# A nanobody against a Godonkavirus minor tail protein

Our target was the minor tail protein from Godonkavirus.

Target sequence: MIVELNRLDVRYVDDIIEMQGPRWYQDRDGDIWQTRLVDGNVQVRMIRQTGKWYSNDTPWHAISEWLDDSARHRRYAPYVVVRSLPEDTPEWLHTNFRKTIAYLQGE

Starting nanobody, numbered sequentially along the chain: QVQLVESGGGLVQAGGSLRLSCAASGRISSDYYMGWFRQAPGKEREFVAAILLSSGSTYYADSVKGRFTISRDNAKNTVYLQMNSLKPEDTAVYYCAALRPWLGKFYDPLDYDYWGQGTQVTVSS

Predicted complex (target, then binder):
């Protein structure tokens, strides 16, 4: 029996402004977004586009920077919480993903 | 306001090379993507290549991987597209574009905020 405690948390959002952190989200195109909390504020970045993983130095952006672009970001909905490490995930992201999943399980 | 000006287009025989330039004026931050798109007659504008100005990370459409190289010159606020091993199907108007990375996806022309006028590339057989 796998741990089913967070299956009810298969959550999606329809817009980037609804994202919570820390999370990984996959959008309708299969692209992956990463969120974190900094002083209670959600920051977001894309970490994979078109099958290519980004580098560790990819900039973070406050989720508030996205408030005026709702129509654009809704085109990629739904943004579904990622709960399993994608097979080709670069090693530098493995620790972050494990911490993210541990955080979600402690909710 | 950002203005983008492309140059370097022209007529070239198949197998040849061209280098496109895109000079940016106005306020472009290091968080922008700069991209190249192309549009052949009767077709929609399609993604060619993009570069994230802060890191220099590059991204390519599958149809141009290994033949085209996008690069940047930080001092000149200029992005280049080196096109090698050109084919007749590369014939198109090539557009430079700029995108704030937090606003969209670098492969989607609908997400780009600023566009150049375009430069014609014609590859003859």
């Amino acid at each position: 029996m796998i741990v089913e405690l967070n299956r009810l948390d298969v959550r999606y959002v329809d817009d980037i402004i609804e994202m919570q952190g820390p999370r990984w989200y996959q959008d309708r195109d299969g692209d992956i977004w990463q969120t974190r909390l900094v002083d209670g504020n959600v920051q977001v970045r894309m970490i994979r586009q078109t099958g290519k993983w980004y580098s560790n130095d990819t900039p973070w952006h406050a989720i508030s920077e996205w408030l005026d672009d709702s129509a654009r970001h809704r085109r990629y909905a739904p943004y579904v919480v990622v709960r399993s490490l994608p097979e080709d995930t670069p090693e530098w992201l493995h620790t972050n993903f494990r911490k993210t999943i541990a955080y979600l399980q402690g909710e | 306001q950002v203005q983008l000006v492309e140059s370097g287009g022209g007529l070239v025989q198949a197998g040849g090379s061209l280098r496109l330039s895109c000079a940016a004026s106005g306020r472009i931050s290091s968080d922008y993507y700069m991209g190249w798109f192309r549009q052949a007659p009767g077709k929609e504008r399609e993604f060619v290549a993009a570069i994230l100005l802060s890191s220099g990370s590059t991204y390519y459409a599958d149809s141009v991987k290994g033949r085209f190289t996008i690069s940047r010159d930080n001092a000149k606020n200029t992005v280049y597209l080196q096109m090698n091993s050109l084919k007749p199907e590369d014939t198109a108007v090539y557009y430079c574009a700029a995108l704030r990375p937090w606003l969209g996806k670098f492969y989607d022309p609908l997400d780009y905020d600023y566009w150049g006028q375009g430069t014609q590339v014609t590859v003859s057989s």

Every structure and binding outcome here came from computation, and nothing was measured.

## CDR2 and the far end of CDR3

Round 1 changed binder Ser54 to Tyr, where the serine had just grazed target Pro59. For the complex, this was predicted to be an affinity-neutral change, so the starting design remained the parent, our best design so far. The tyrosine leaned against target Asp57, apparently to little benefit.

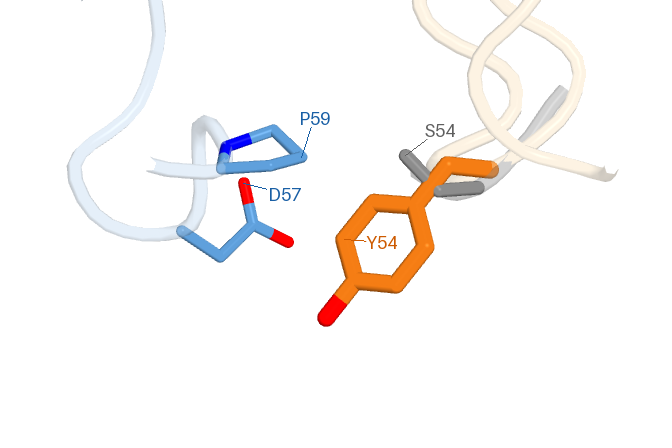
Ser54 to Tyr near target Asp57 and Pro59, with the old side chain gray, the new one orange and target residues blue. In every panel, a dashed line is a polar contact in that particular model; only those that persist from model to model count as bonds in the text.

Round 2 changed Asp111 to Leu in CDR3. The aspartate had formed salt bridges with target Arg72 and Arg75 and a hydrogen bond to target Tyr76. Against the target, this made for an essentially unchanged binder in the prediction. Leucine rested against target Arg72 and Tyr76, so nonpolar contact may have compensated for the lost charge pairing.

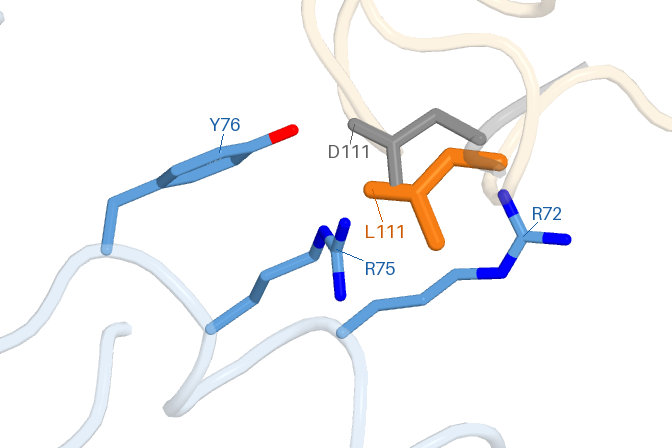
Asp111 to Leu, with target Arg72, Arg75 and Tyr76.

Round 3 changed Thr58 to Arg, at a CDR2 position that brushed target Lys52. The swap was expected to leave an equally good binder. Arginine also only brushed that lysine, gaining no new partner.

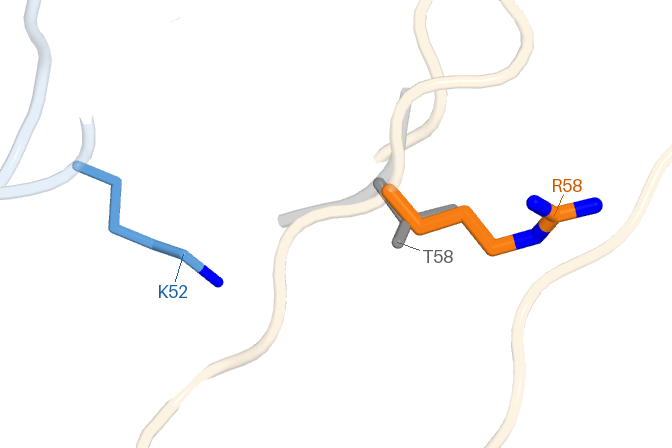
Thr58 to Arg beside target Lys52.

In round 4, binder Ser55 to Tyr replaced a residue in faint contact with target Asp57. The variant was modelled as affinity-neutral. The ring settled against that aspartate while binder Asp31 lost touch with target His61, perhaps an even trade.

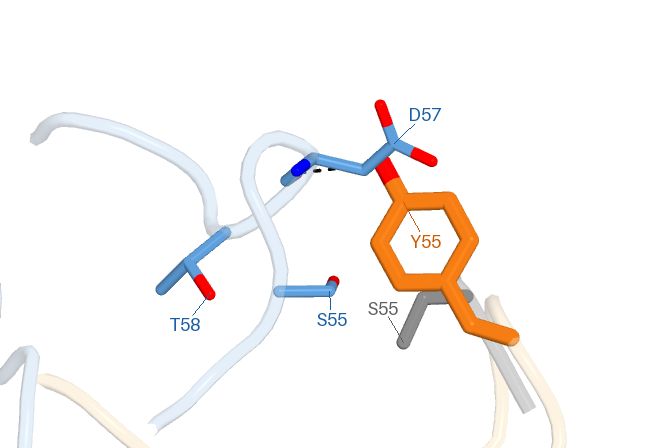
Binder Ser55 to Tyr, with target Ser55, Asp57 and Thr58.

## CDR3, the target's helices and its acidic patch

Round 5 combined Leu103 to Lys, Lys105 to Phe, Leu110 to Glu and Asp111 to Trp. Leu103's backbone had bonded to target His73, and Lys105 had bridged target Asp27, Asp29 and Asp31. Leu110 had touched target Arg75, and Asp111 had paired with target Arg72 and Arg75. Together, these made for a worse predicted binder, and the parent stayed. The variant could not be placed reliably, so its contacts were unknown. Removing a positive charge from the acidic patch was a plausible cause, but no mutation was isolated.

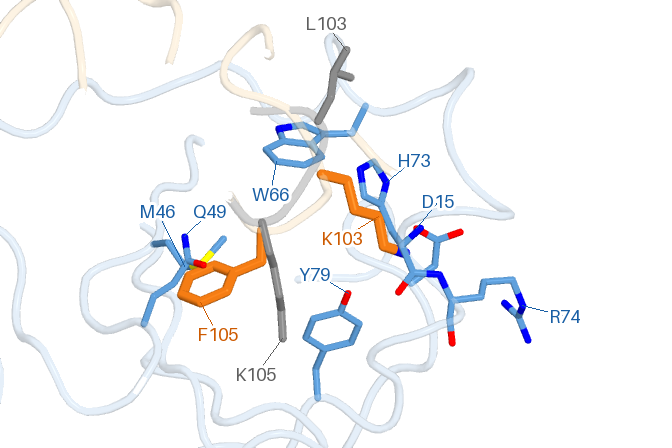
Leu103 to Lys and Lys105 to Phe, with the variant laid onto the parent's pose near target Met46, Gln49, Trp66 and His73.

Round 6 paired Trp102 to Pro with Leu103 to Pro. The tryptophan had lain against target His61, Glu65 and Trp66, next to the leucine's backbone bond to target His73. Swapping in the prolines was predicted to give a stronger binder, and this became the parent. Pro102 kept the tryptophan's partners, and Pro103 met target His61. Elsewhere, binder Leu52 reached target Pro59, and binder Asp62 paired with target Lys52. Proline restricts the backbone, so the pair may have held CDR3 in a suitable shape.

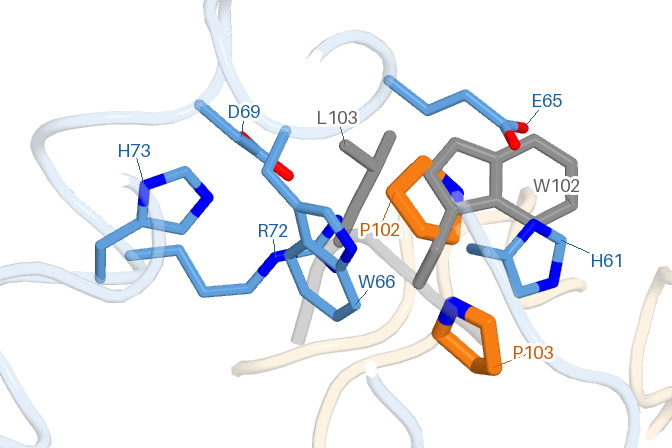
Trp102 to Pro and Leu103 to Pro, with target His61, Glu65, Trp66 and His73.

Round 7 changed Asp111 to Asn, removing the charge that paired with target Arg75. The computed effect on affinity was neutral. Asparagine hydrogen-bonded to target Arg75 and Tyr76 and kept the backbone bond to target Arg72, although binder Arg100 lost a salt bridge to target Asp69. Again, the charge at 111 looked dispensable.

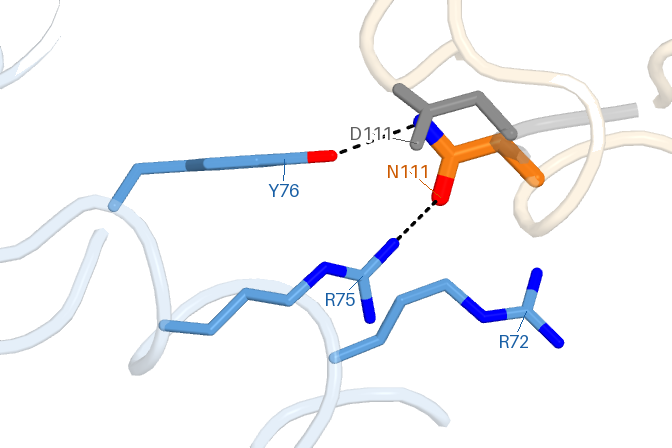
Asp111 to Asn among target Arg72, Arg75 and Tyr76.

Round 8 changed Tyr107 to Phe. In this parent, the tyrosine lay against target Gln49 and Lys52, its backbone bonded to that glutamine. The mutation made for a binder predicted to be about the same. Phenylalanine kept those contacts and added target Thr50, suggesting that the hydroxyl mattered little here.

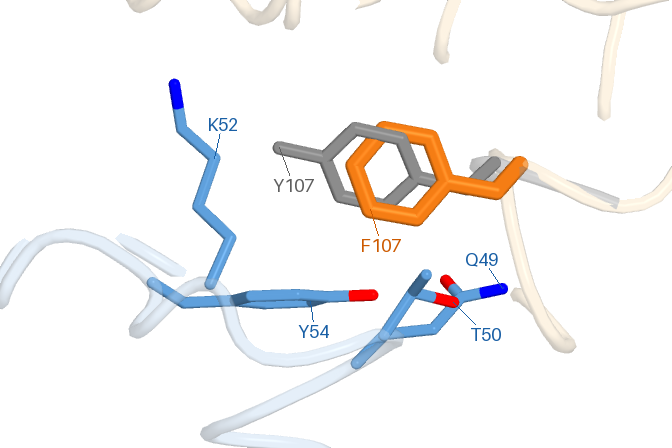
Tyr107 to Phe, with target Gln49, Thr50 and Lys52.

Round 9 changed the same Tyr107 to Arg, beside target Gln49 and Lys52. This swap was expected to leave binding equally good, and tyrosine stayed. Arginine preserved the same contacts, its long, flat-ended side chain perhaps standing in for the ring.

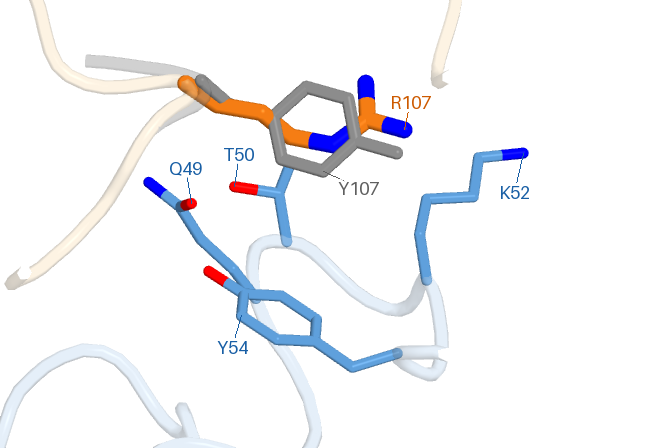
Tyr107 to Arg, with target Gln49, Thr50 and Lys52.

## The target's loop from Thr50 to His61

Round 10 changed Tyr59 to Trp in CDR2. The tyrosine had touched target Tyr54 and hydrogen-bonded to target Ser55. This was predicted to be an affinity-enhancing change, and it was carried forward. Tryptophan lay against target Lys52 and Tyr54. Binder Tyr33 gained a hydrogen bond to target Tyr54, and the backbone of binder Gly104 gained one to target Gln49, while the contacts from binder Leu52, Asp62 and Arg100 disappeared. The broader ring may have seated the nanobody better on this loop.

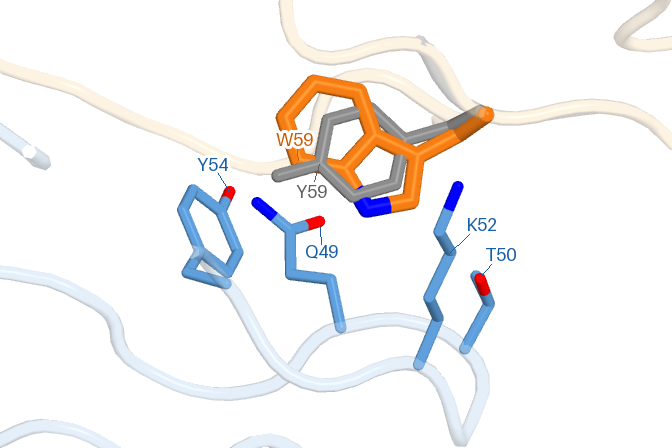
Tyr59 to Trp, with the old binder laid onto the new pose near target Gln49, Lys52 and Tyr54.

Round 11 combined Ser54 to Arg, Trp59 to Tyr, Pro102 to Trp and Pro103 to Leu. On the target, the serine had touched Pro59, the tryptophan Lys52 and Tyr54, and the prolines His61, Glu65, Trp66 and Arg72. The set made for a far worse predicted binder and was dropped. Arg54 and Tyr59 hardly reached the target, and binder Gly104 lost its bond to target Gln49. Undoing rounds 6 and 10 probably explained much of this, though the arginine could have contributed.

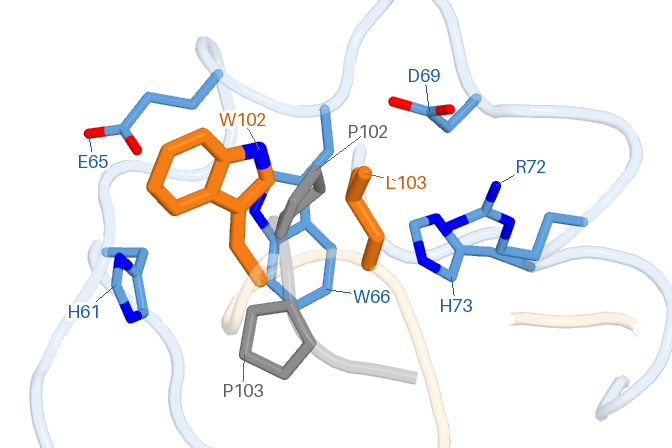
Pro102 to Trp and Pro103 to Leu, with target His61, Glu65, Trp66 and His73.

Round 12 paired binder Asp31 to Ser, in CDR1, with Pro102 to Phe. The aspartate had touched target His61, and the proline target Glu65, Trp66 and Arg72. These swaps were predicted to leave a far weaker binder, so the parent stood. Ser31 had no stable contact, Phe102 lay against target Trp33, Arg45, Met46 and His61, and binder Gly104 and Phe106 lost their backbone bonds to target Gln49. The bulky ring may have displaced CDR3, but its effect could not be separated from the serine's.

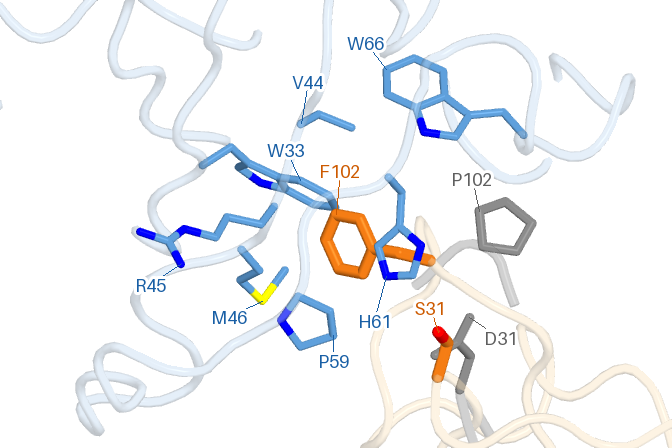
Pro102 to Phe and Asp31 to Ser, with target Trp33, Arg45, Met46 and His61.

Round 13 brought together Ser54 to Tyr, Ser55 to Gly, Ser57 to Asn and Asp111 to Leu. Binder Ser54 had rested on target Pro59, the other serines had skimmed target Asp57 and Ser55, and Asp111 had paired with target Arg75. The variant was modelled as affinity-enhancing and became the parent. The new tyrosine covered target Thr58 and Pro59, the glycine grazed target Asn56, and the leucine met target Arg72 and His73. Asn57 touched target Tyr54 and hydrogen-bonded to target Ser55 and Asn56. That polar network offered a plausible reason, although this round alone could not assign credit.

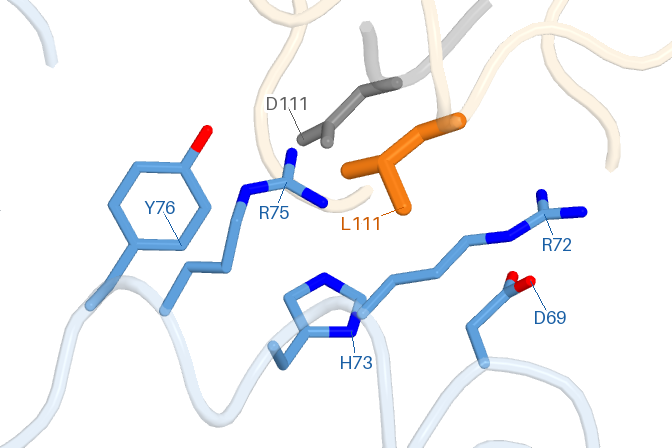
Asp111 to Leu, with target Arg72, His73, Arg75 and Tyr76.

## Along the flanks of CDR3

Round 14 changed Leu99 to Met, at a position with no lasting target contact. This made for an unchanged binder in the prediction, and leucine stayed. Methionine found no steady partner either, which probably explained the indifference.

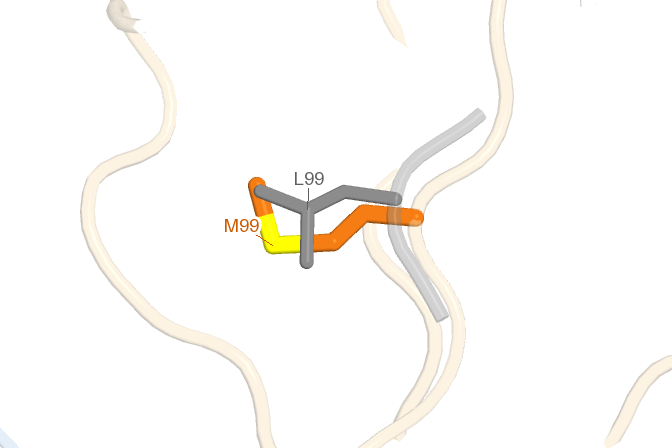
Leu99 to Met, with no target residue near enough to draw.

Round 15 changed Tyr107 to Leu. By now, the tyrosine was hydrogen-bonding to target Asp29 and Asp31 and touching target Thr50. Swapping in leucine was expected to leave a far weaker binder, and it was discarded. Leucine touched only target Gln49, and binder Asp31 and Tyr33 lost their hydrogen bonds to the target. We might blame the missing hydroxyl, but remember that phenylalanine and arginine had been tolerated, albeit in an earlier parent. A short, branched side chain may have lacked the reach and flat surface that the others shared.

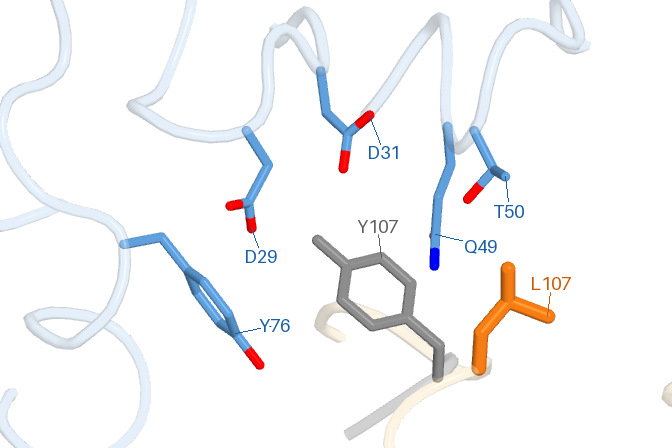
Tyr107 to Leu, with target Asp29, Asp31, Gln49 and Thr50.

Round 16 paired binder Tyr54 to Ser with Leu111 to Asp. The ring had covered target Thr58 and Pro59, and the leucine target Arg72 and His73. The change was computed to be affinity-neutral, and the parent stayed. Serine scarcely reached target Pro59, while aspartate recovered its bonds to target Arg72, Arg75 and Tyr76. Notice that half of round 13 had been undone at no clear cost, which pointed to binder Gly55, Asn57 or both as the source of that gain.

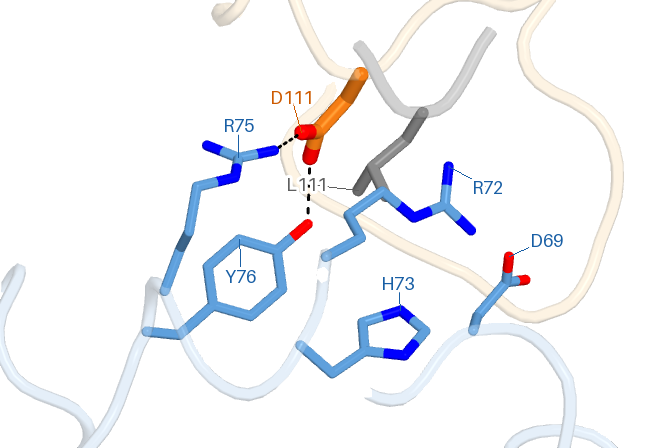
Leu111 to Asp, with target Arg72, His73, Arg75 and Tyr76.

## CDR1 and CDR2

Round 17 changed Tyr33 to Phe in CDR1, where the tyrosine had hydrogen-bonded to target Gln49 and Tyr54. Against the target, this made for a better predicted binder, which became the parent. Phenylalanine only brushed those residues, but binder Trp59 gained a hydrogen bond to the backbone of target Gln49. Removing the hydroxyl may have let the tryptophan settle, since the phenylalanine's own contacts did not explain the gain.

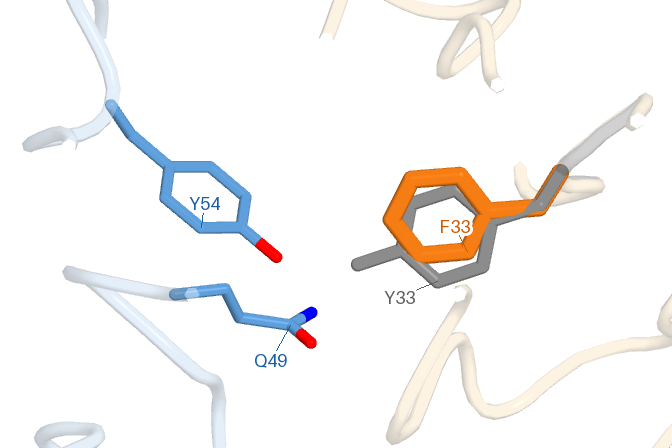
Tyr33 to Phe beside target Gln49 and Tyr54.

Round 18 changed binder Tyr54 to Ser alone, removing the ring that lay over target Thr58 and Pro59. The swap was predicted to leave an equally good binder, and tyrosine stayed. Serine just grazed target Pro59, while binder Lys105 gained contact with target His73. Once more, the ring seemed optional.

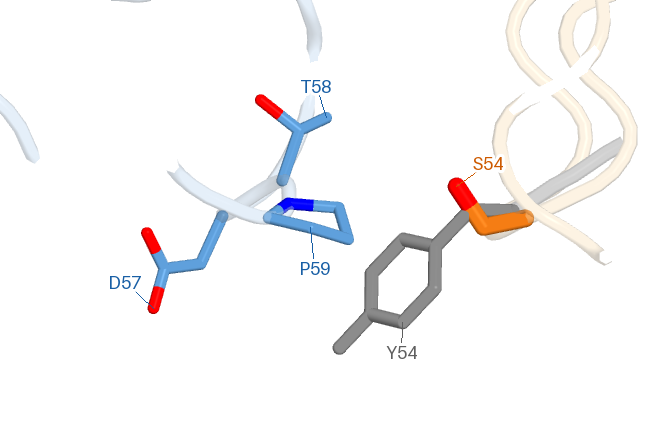
Binder Tyr54 to Ser, with target Asp57, Thr58 and Pro59.

Round 19 combined binder Tyr54 to Ser with binder Thr58 to Ala. The tyrosine had covered target Thr58 and Pro59, and the threonine's backbone had bonded to target Lys52. The variant was modelled as affinity-neutral and was not kept. Serine again made only slight contact, and alanine preserved the bond, presumably because that needed only the main chain.

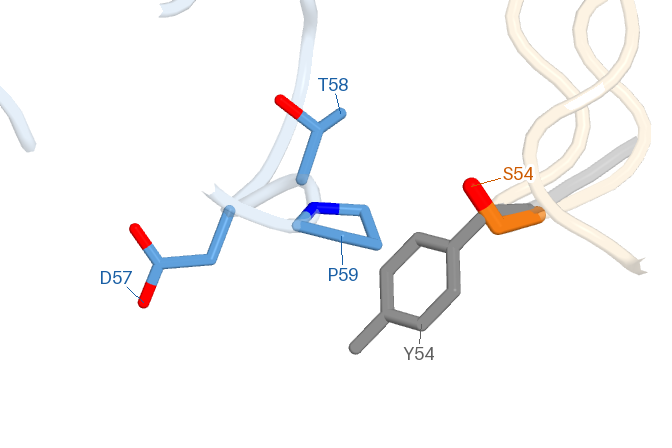
Binder Tyr54 to Ser in the round 19 variant, near target Asp57, Thr58 and Pro59.

## The whole interface

The best design came from round 17. It carried Tyr33 to Phe, Ser54 to Tyr, Ser55 to Gly, Ser57 to Asn, Tyr59 to Trp, Trp102 to Pro, Leu103 to Pro and Asp111 to Leu. It was predicted to bind far better than the start, with a confidently modelled interface.

Its sequence was: QVQLVESGGGLVQAGGSLRLSCAASGRISSDYFMGWFRQAPGKEREFVAAILLYGGNTWYADSVKGRFTISRDNAKNTVYLQMNSLKPEDTAVYYCAALRPPPGKFYDPLLYDYWGQGTQVTVSS

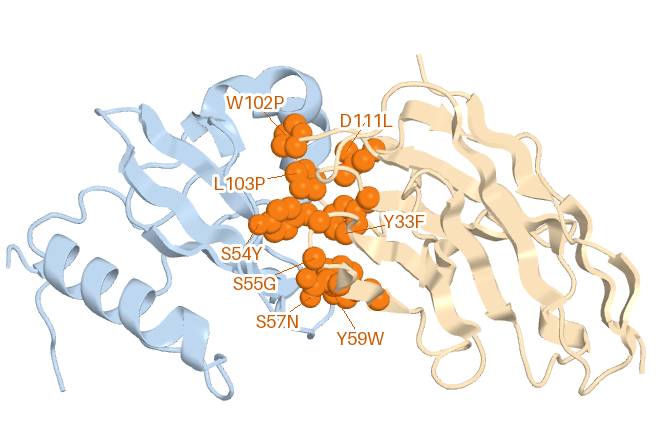
The whole final complex, with the target pale blue, the binder pale orange and the side chains that differ from the start as orange spheres.

So what did this target want? In the binder's CDR3, the predictions favored prolines at 102 and 103 against target His61, Glu65 and Trp66, followed by backbone bonds from Gly104 and Phe106 to target Gln49. They favored a long side chain with a flat group at 107. Binder Lys105 faced the target's acidic patch and binder Asp108 paired with target Arg75, though neither was mutated alone.

Along the target's loop, the predictions favored tryptophan at binder position 59, phenylalanine at 33, and glycine at 55 together with a hydrogen-bonding asparagine at 57. Binder positions 54, 58, 99 and 111 were forgiving of the single mutations tried.

The clearest thing to avoid was leucine at 107. The predictions also went against combinations that put a large aromatic residue at 102 or took the lysine from 105, and an extra ring at 54 or 55 brought no predicted gain by itself.